Designing a minibinder for a Cupriavidus phasin domain

The target is a phasin domain-containing protein from Cupriavidus, and the sequence shown may be a single domain of it. The site is a largely helical surface with many nonpolar side chains, bordered by polar and charged ones.

Target sequence: MPDQTDPAFELARCAEQSALRIWLRWEESRQMLLRLRLKALDEDIKGTRQALARVNDAPDWNAFHGLPAQILAAQVERNAAHARDIGGLYIEMASAFMEHLRESTEAWQDYQQRVMVEGGGYAPFAESAREMFDNVGRLMAVPTPGAKAPARPAGASRS

The binder has 89 residues and meets the site with two helices.

Starting binder sequence: GRRRRRILKAIAANFRAIQRLRKLAQSMIEEILEEIEEDGDDDDEEEYEKLYELMEGFRQLLVKLDRRNSSLFFELAEEDARDDDDDDD

The two are predicted to dock like this:
């Protein structure tokens, strides 16, 4: 039944590979985010321990009176640095996600083209895939939710 | 016959959904990234969390749709094999 020339099998494999690649890349990004947040927490704990030690070691009011302001300033600076690190990772995740969407579309189009060229026992499926490609072309005119909503049906109403 | 056409129709509808979601995801993510660049430091954390949740939502939907296609392609292959077996006379 299935063999290396079975177009339906190749398409099923391509679809599963696409899903797993999206899943894997997202899991790797989440792992990196968790690592950065763990790093931020570790640095907060270290800074808090240092602050506690400075308070504990202050022997009188003269040594103490500037410490609360210094401790707060250090915490604010740490939080700002952590926010920048995490923000940079979110931007990298968004860029990688969009690149993956582009790559997945190209890989899928390549498989659809091979199925149509080889013909095989799935000729009726190849015609449906061609129809799906035509519909995708019309759907690419559909706007984002934040933009004006020009009707994507403009292409569909030409029947 | 009829079951084969139903499977093909489901596949076509699923492809349309995938492409709509890909275009929507790209546009919404780009819009948020532009807002982040324009605002500088103002409320960047809120916009980054919005970006994260949006990508997670699109990821979940796209994975489900890709796996539905894989299942539908498998059903198509089984349907075609059944038709070949019925033609042994």
């Amino acid at each position: 039944m299935p063999d290396q020339t079975d177009p339906a099998f190749e398409l099923a494999r391509c679809a599963e590979q696409s899903a797993l690649r999206i899943w894997l890349r997202w899991e790797e990004s989440r792992q990196m985010l968790l690592r950065l947040r763990l790093k931020a927490l570790d640095e907060d704990i270290k800074g808090t321990r240092q602050a506690l030690a400075r308070v504990n070691d202050a022997p009188d009011w003269n040594a103490f009176h500037g410490l609360p302001a210094q401790i707060l300033a250090a915490q604010v600076e740490r939080n700002a640095a952590h926010a920048r690190d995490i923000g940079g990772l979110y931007i990298e995740m968004a860029s990688a996600f969009m690149e993956h969407l582009r790559e997945s579309t190209e890989a899928w189009q390549d498989y659809q083209q091979r199925v149509m060229v080889e013909g095989g026992g799935y000729a009726p499926f190849a015609e449906s895939a061609r129809e799906m490609f035509d519909n995708v072309g019309r759907l690419m005119a559909v706007p984002t939710p934040g933009a004006k909503a020009p009707a994507r049906p403009a292409g569909a109403s030409r029947s | 016959g009829r079951r084969r056409r139903r499977i093909l129709k489901a596949i076509a509808a699923n492809f349309r959904a995938i492409q709509r979601l890909r275009k929507l995801a790209q546009s919404m993510i780009e819009e948020i990234l532009e807002e982040i660049e324009e605002d500088g430091d103002d409320d960047d954390e809120e916009e980054y969390e919005k970006l994260y949740e949006l990508m997670e939502g699109f990821r979940q939907l796209l994975v489900k749709l890709d796996r539905r296609n894989s299942s539908l392609f498998f059903e198509l292959a089984e349907e075609d094999a059944r038709d070949d077996d019925d033609d042994d006379d």

All structures and binding outcomes here are computed predictions, not assay results. Each step mutates the best design so far and is compared with it.

1. L8V, L33F, Y48K and L62I come together. In the binder's first helix, Leu8 rests on target Phe125 and Leu33 on target Ala94. In its second, Tyr48 covers target Gly87, Tyr90 and Ile91, while Leu62 grazes target Ile22, Phe97 and Leu101. Might this variant be expected to bind more poorly? Result: Yes, poorer binding is expected, and no reliable binding arrangement emerges. Trading an aromatic ring for a charge on a nonpolar patch may be costly, but no single mutation can be blamed. All four are dropped.

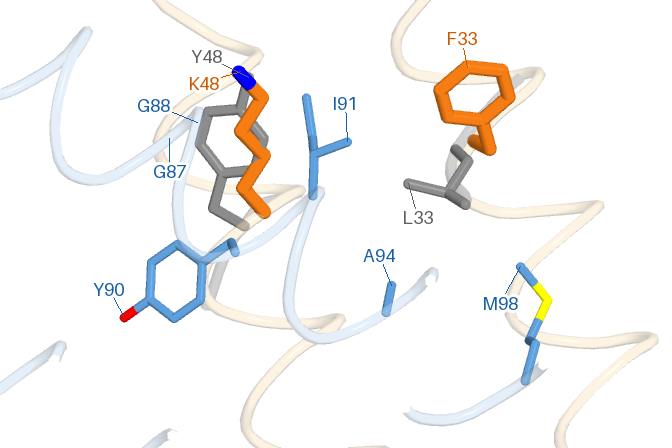
Y48K and L33F, overlaid on the earlier pose near target Tyr90, Ile91 and Ala94, with old side chains gray, new ones orange and target residues blue. Here and below, any dashes link polar atoms that lie close in one sampled model; the description keeps to bonds found in a majority of the models.

2. D66P replaces a second-helix aspartate that hydrogen-bonds to target Ser18 and lies against target Ala19. Does it hurt predicted binding? Result: Yes, it hurts, and the binder cannot be placed with confidence. Proline lacks the backbone NH a helix needs, so it probably distorts this contact helix. Asp66 stays.

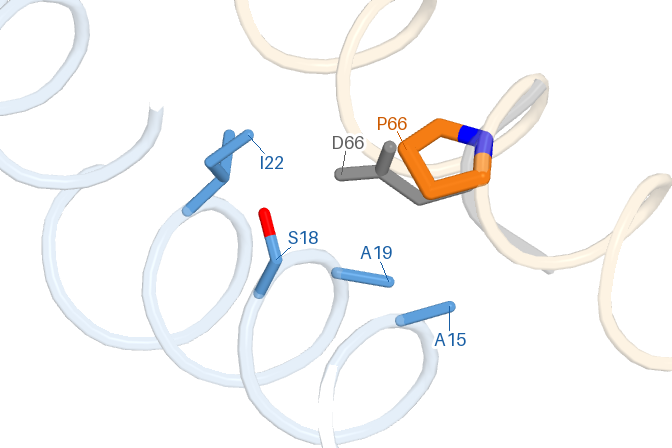
D66P, overlaid on the earlier pose near target Ser18 and Ala19.

3. N69L changes a second-helix asparagine that only brushes target Ala15. Does it reduce predicted affinity? Result: No, affinity seems to increase. Leu69 packs against target Trp108, and covering that ring with a nonpolar side chain is the likely benefit. The binder shifts, giving up its Glu49 hydrogen bond to target Tyr90 and its Arg67 contact with target Trp23. N69L is carried forward.

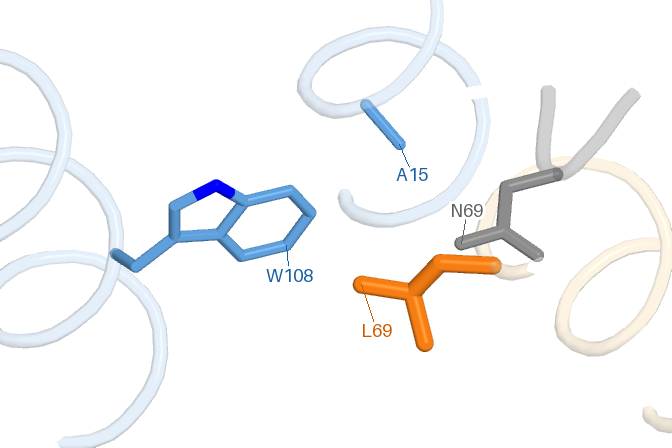
N69L with target Ala15 and Trp108.

4. K9R alters a first-helix lysine with no lasting target contact. What is it predicted to do to the interaction? Result: Nothing notable, although the binder repositions. Arg9 keeps the positive charge and finds no steady partner either, which probably explains the tie. Lys9 stays.

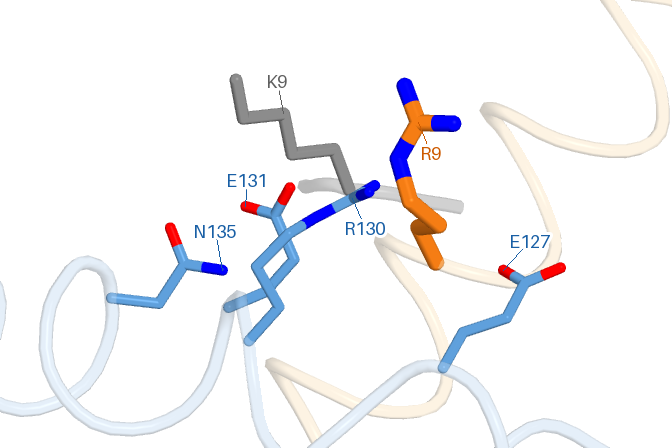
K9R near target Glu127, Arg130, Glu131 and Asn135.

5. L8Y and A25Y put two rings on the first helix, where Leu8 now grazes target Ser128 and Met132, and Ala25 grazes target Phe97. Might poorer binding be expected? Result: Yes, far poorer, with no dependable model of the complex. A light contact need not mean spare room, and either tyrosine could crowd the interface. Neither is kept.

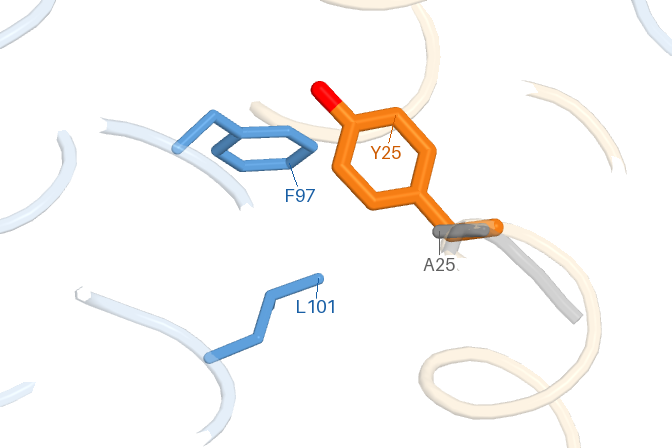
A25Y, overlaid on the earlier pose near target Phe97 and Leu101.

6. E35D shortens a first-helix glutamate that has no steady partner on the target. Does it hurt predicted binding? Result: No, binding is essentially unchanged. Asp35 keeps the charge and also stays clear of the target. The binder shifts and its Tyr52 leaves target Leu33, at no evident cost. Glu35 stays.

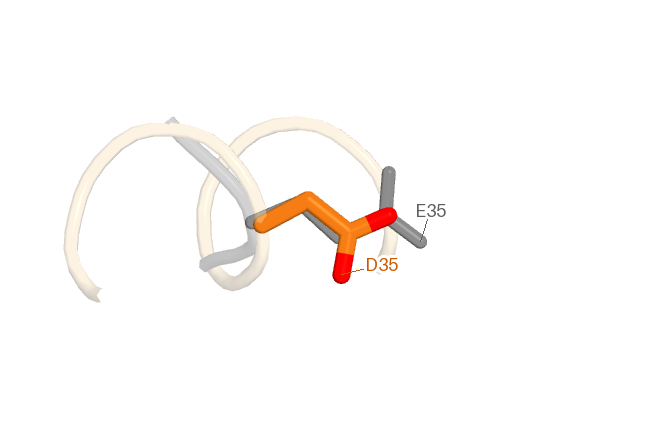
E35D, with no target residue near enough to draw.

7. M55W enlarges a second-helix methionine nestled against target Trp26, Met93 and Ala94. Does it reduce predicted affinity? Result: Yes, affinity seems to fall sharply, and no convincing placement is found. Flexible methionine can follow the contours of this patch, whereas a broad, rigid indole probably cannot. Met55 stays.

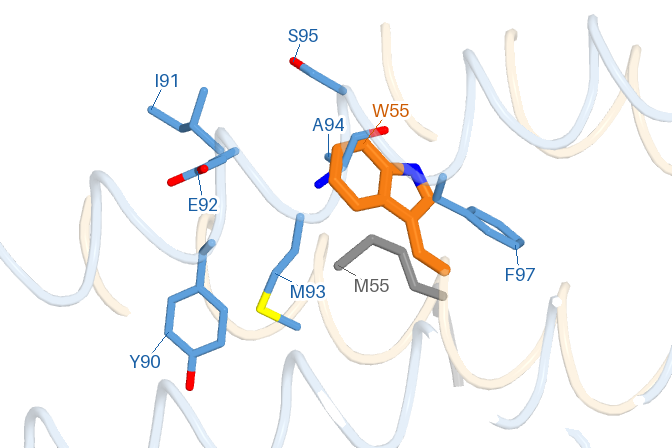
M55W, overlaid on the earlier pose near target Met93, Ala94 and Phe97.

8. D66Y revisits the binder aspartate that hydrogen-bonds to target Ser18 and touches target Ala19. What is it predicted to do to the interaction? Result: It tightens the interaction. The binder adjusts, and Tyr66 spreads over target Ala15, Ser18, Ala19, Ile22 and Trp108. This mostly nonpolar surface appears to suit a ring better than a charge. The Ser18 hydrogen bond proves dispensable, supporting helix distortion as proline's problem in step 2. D66Y is carried forward.

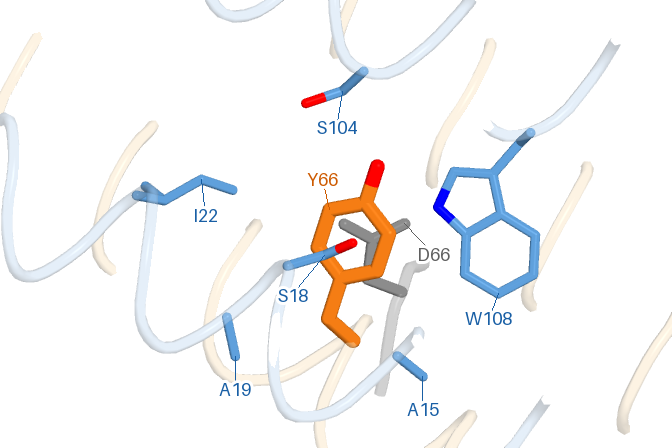
D66Y with target Ala15, Ser18, Ala19, Ile22 and Trp108.

9. A25R, M55A, R67K and F74Q come together. Binder Ala25 skims target Phe97 and Leu101, and Met55 packs against target Trp26, Met93, Ala94 and Phe97. Binder Arg67 forms a salt bridge with target Glu16, and Phe74 skims target Ala12. Might poorer binding be expected? Result: Yes, far poorer, and the modelled complex is unreliable. Alanine could leave a cavity at 55, and arginine could force bulk and charge against nonpolar residues, but the effects cannot be separated. All four are dropped.

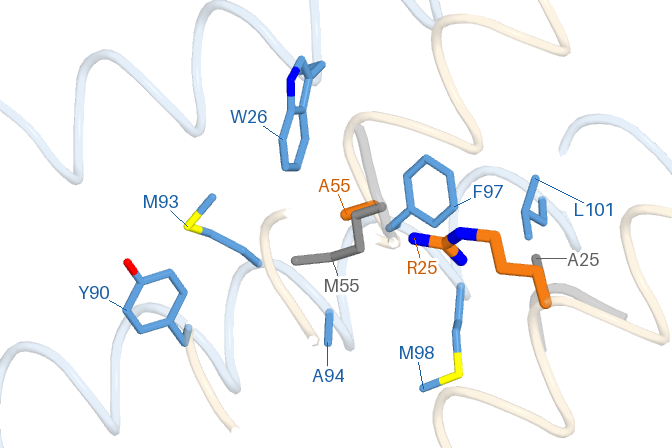
M55A and A25R, overlaid on the earlier pose near target Trp26, Met93, Phe97 and Leu101.

10. R67S removes the second-helix arginine that pairs with target Glu16. Does it hurt predicted binding? Result: No, binding is essentially unchanged. Ser67 makes only glancing contact with target Glu16 and Ala19. The salt bridge apparently adds little, as is common where water competes for the charges. Arg67 stays.

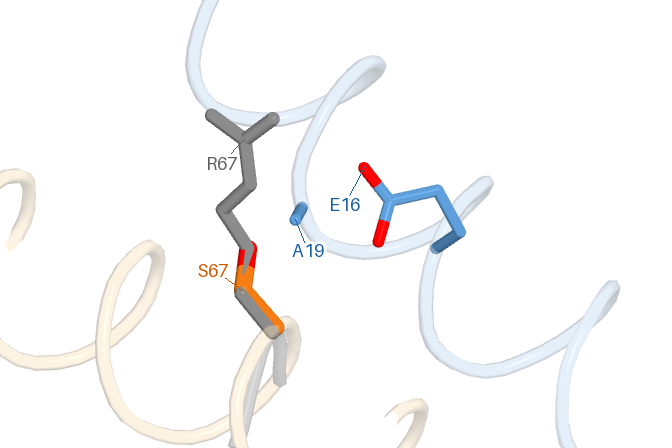
R67S with target Glu16 and Ala19.

11. R59V and A77G shrink two second-helix residues. Arg59 lies across target Ile22 and Trp26, while Ala77 grazes target Asp6 and Ala8. Do they reduce predicted affinity? Result: No, affinity seems to increase. Val59 meets target Ile22, Trp23, Trp26 and Phe97, while Gly77 only brushes target Ala8. As the binder shifts, its Tyr52 reaches target Arg30 and its Glu56 loses a hydrogen bond to target Trp26. A compact nonpolar residue plausibly suits this aromatic cluster, though neither mutation is tested alone. Both are carried forward.

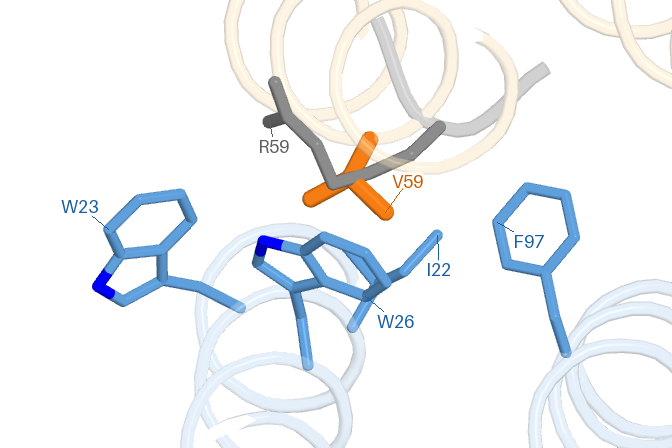
R59V with target Ile22, Trp23, Trp26 and Phe97.

12. F15G, R22S, K23Q and E53D come together. On the first helix, Phe15 packs against target Trp108, Met132 and Phe133, Arg22 against target Leu101, and Lys23 against target Met140. Second-helix Glu53 has no steady partner. What are they predicted to do to the interaction? Result: Nothing notable; it holds. Ser22 keeps the Leu101 contact, Gly15 and Gln23 hardly reach the target, and Asp53 stays unpaired. The binder shifts so that its Tyr66 and Leu69 meet target Phe133, perhaps making up for the missing ring, while its Val59 leaves target Ile22. None is kept.

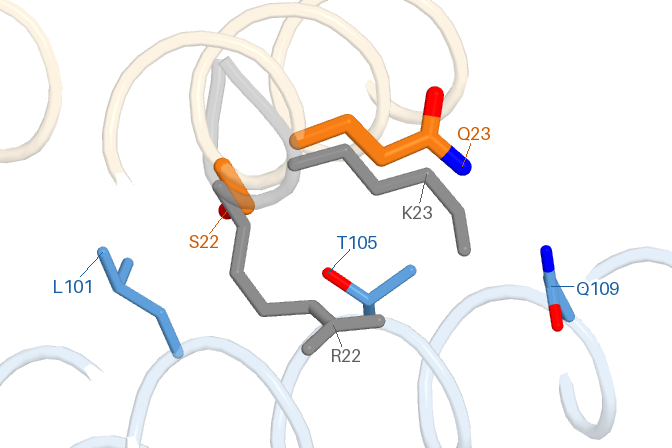
R22S and K23Q with target Leu101, Thr105 and Gln109.

13. F15G now comes with R22N, Q26L and E56D. Binder Phe15 and Arg22 start with the contacts just described, first-helix Gln26 rests on target Met98, and second-helix Glu56 on target Trp26. Might poorer binding be expected? Result: No; it should bind better. Asn22 keeps target Leu101 and hydrogen-bonds to target Ser104 and Thr105. Leu26 covers target Met98, Leu101 and Arg102, and Asp56 hydrogen-bonds to target Trp26.

Gly15 itself makes little contact, but may let the first helix settle closer: binder Ile18 and Gln19 reach target Trp108, and the backbone of binder Ala12 hydrogen-bonds to target Gln112. Binder Val59 and Ser70 lose packing against target Ile22 and Ala12, respectively. The gain belongs to the four mutations jointly, and all are carried forward.

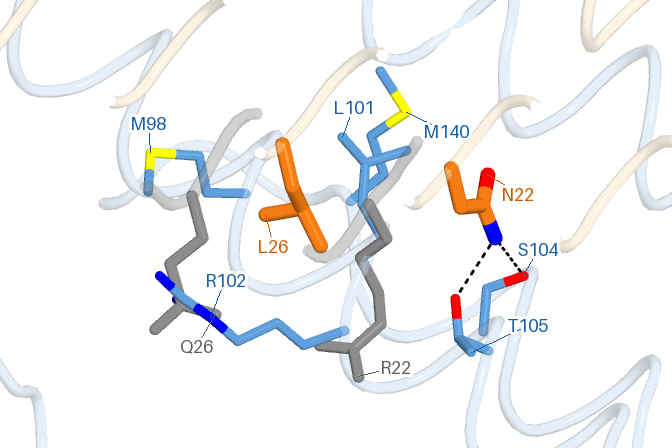
R22N and Q26L with target Met98, Leu101, Arg102, Ser104 and Thr105.

14. N22I replaces the binder asparagine that touches target Leu101 and hydrogen-bonds to target Ser104 and Thr105. Does it hurt predicted binding? Result: Yes, it hurts. Ile22 keeps the packing but cannot bond with the two hydroxyls, the likely cost in this design. Second-helix contacts also reshuffle, with binder Val59 and Leu62 leaving target Phe97. Asn22 stays.

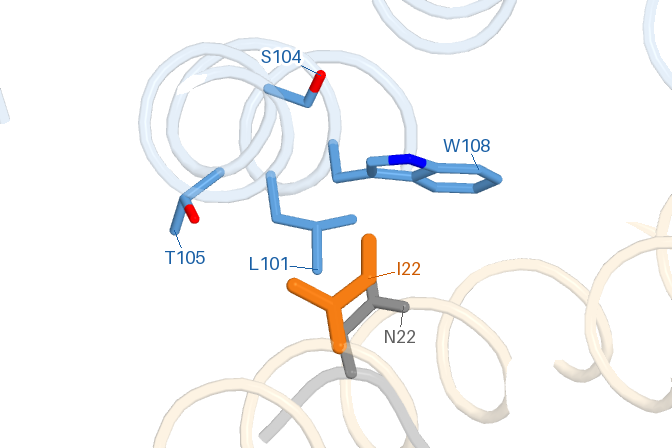
N22I with target Leu101, Ser104, Thr105 and Trp108.

15. R4K changes a first-helix arginine that just brushes target Tyr122. Does it reduce predicted affinity? Result: No, affinity seems steady. Lys4 has no lasting contact, suggesting a peripheral position, and binder Tyr52 loses a hydrogen bond to target Arg30 without evident penalty. Arg4 stays.

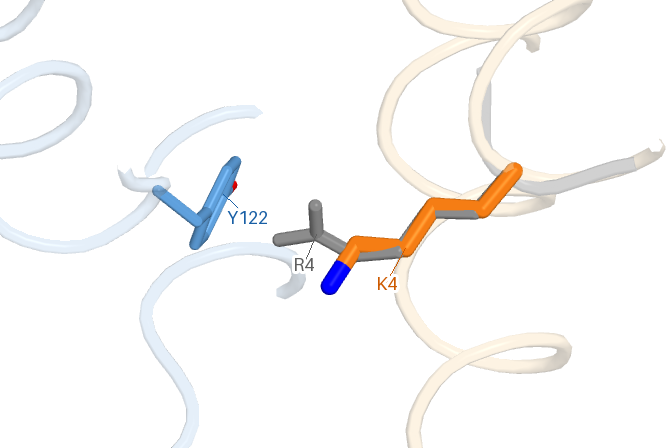
R4K near target Tyr122.

16. K23P and E37D alter the first helix, where Lys23 now grazes target Thr105 and Gln109, and Glu37 has no steady partner. What are they predicted to do to the interaction? Result: They loosen it. Neither new residue holds a target contact. Binder Tyr48 leaves target Ile91, while binder Ser70 regains target Ala12. These small changes hardly explain the decline; a proline kink beside Asn22 is plausible but not isolated. Both are dropped.

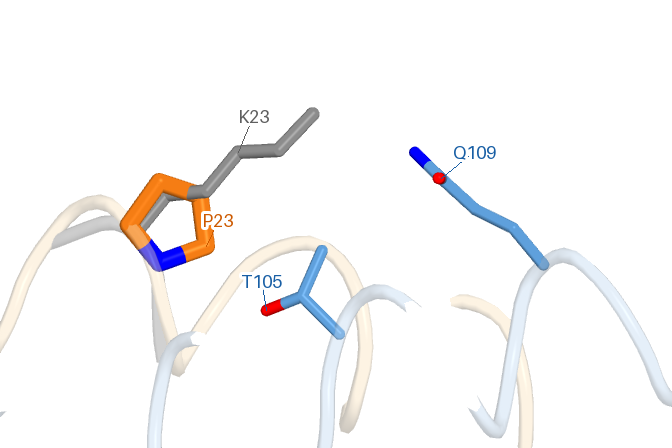
K23P near target Thr105 and Gln109.

The best design overall comes from step 13 and carries F15G, R22N, Q26L, E56D, R59V, D66Y, N69L and A77G. It is predicted to bind far better than the start, with a confidently modelled interface.

Final binder sequence: GRRRRRILKAIAANGRAIQRLNKLALSMIEEILEEIEEDGDDDDEEEYEKLYELMDGFVQLLVKLYRRLSSLFFELGEEDARDDDDDDD

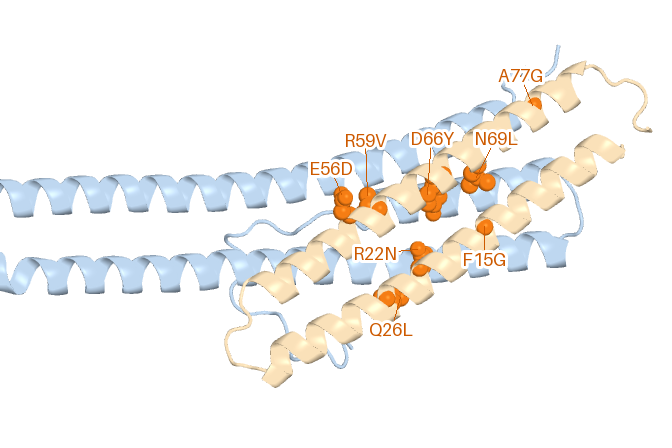
The final complex, with the target pale blue, the binder pale orange and side chains that differ from the start as orange spheres.

The predictions favor well-fitted nonpolar side chains along both binder helices. The clearest cases are tyrosine at 66 and leucine at 69, which cover the target surface around Ala15, Trp108 and Phe133. Flexible methionine at 55 suits the patch formed by target Trp26, Met93, Ala94 and Phe97. Valine at 59, leucine at 26 and glycine at 15 also belong to the favored design, though each is supported only in combination. Binder Ile29, Leu33, Tyr48, Tyr52 and Phe73 supply further packing throughout.

Among polar contacts, the predictions favor asparagine over isoleucine at binder position 22, facing target Ser104 and Thr105, while the salt bridge from position 67 seems optional. Conservative swaps at 4, 9 and 35 make little computed difference. The things to avoid appear to be proline within the contact helices, tryptophan at 55 and, less certainly, alanine at 55 or bulky residues at 25.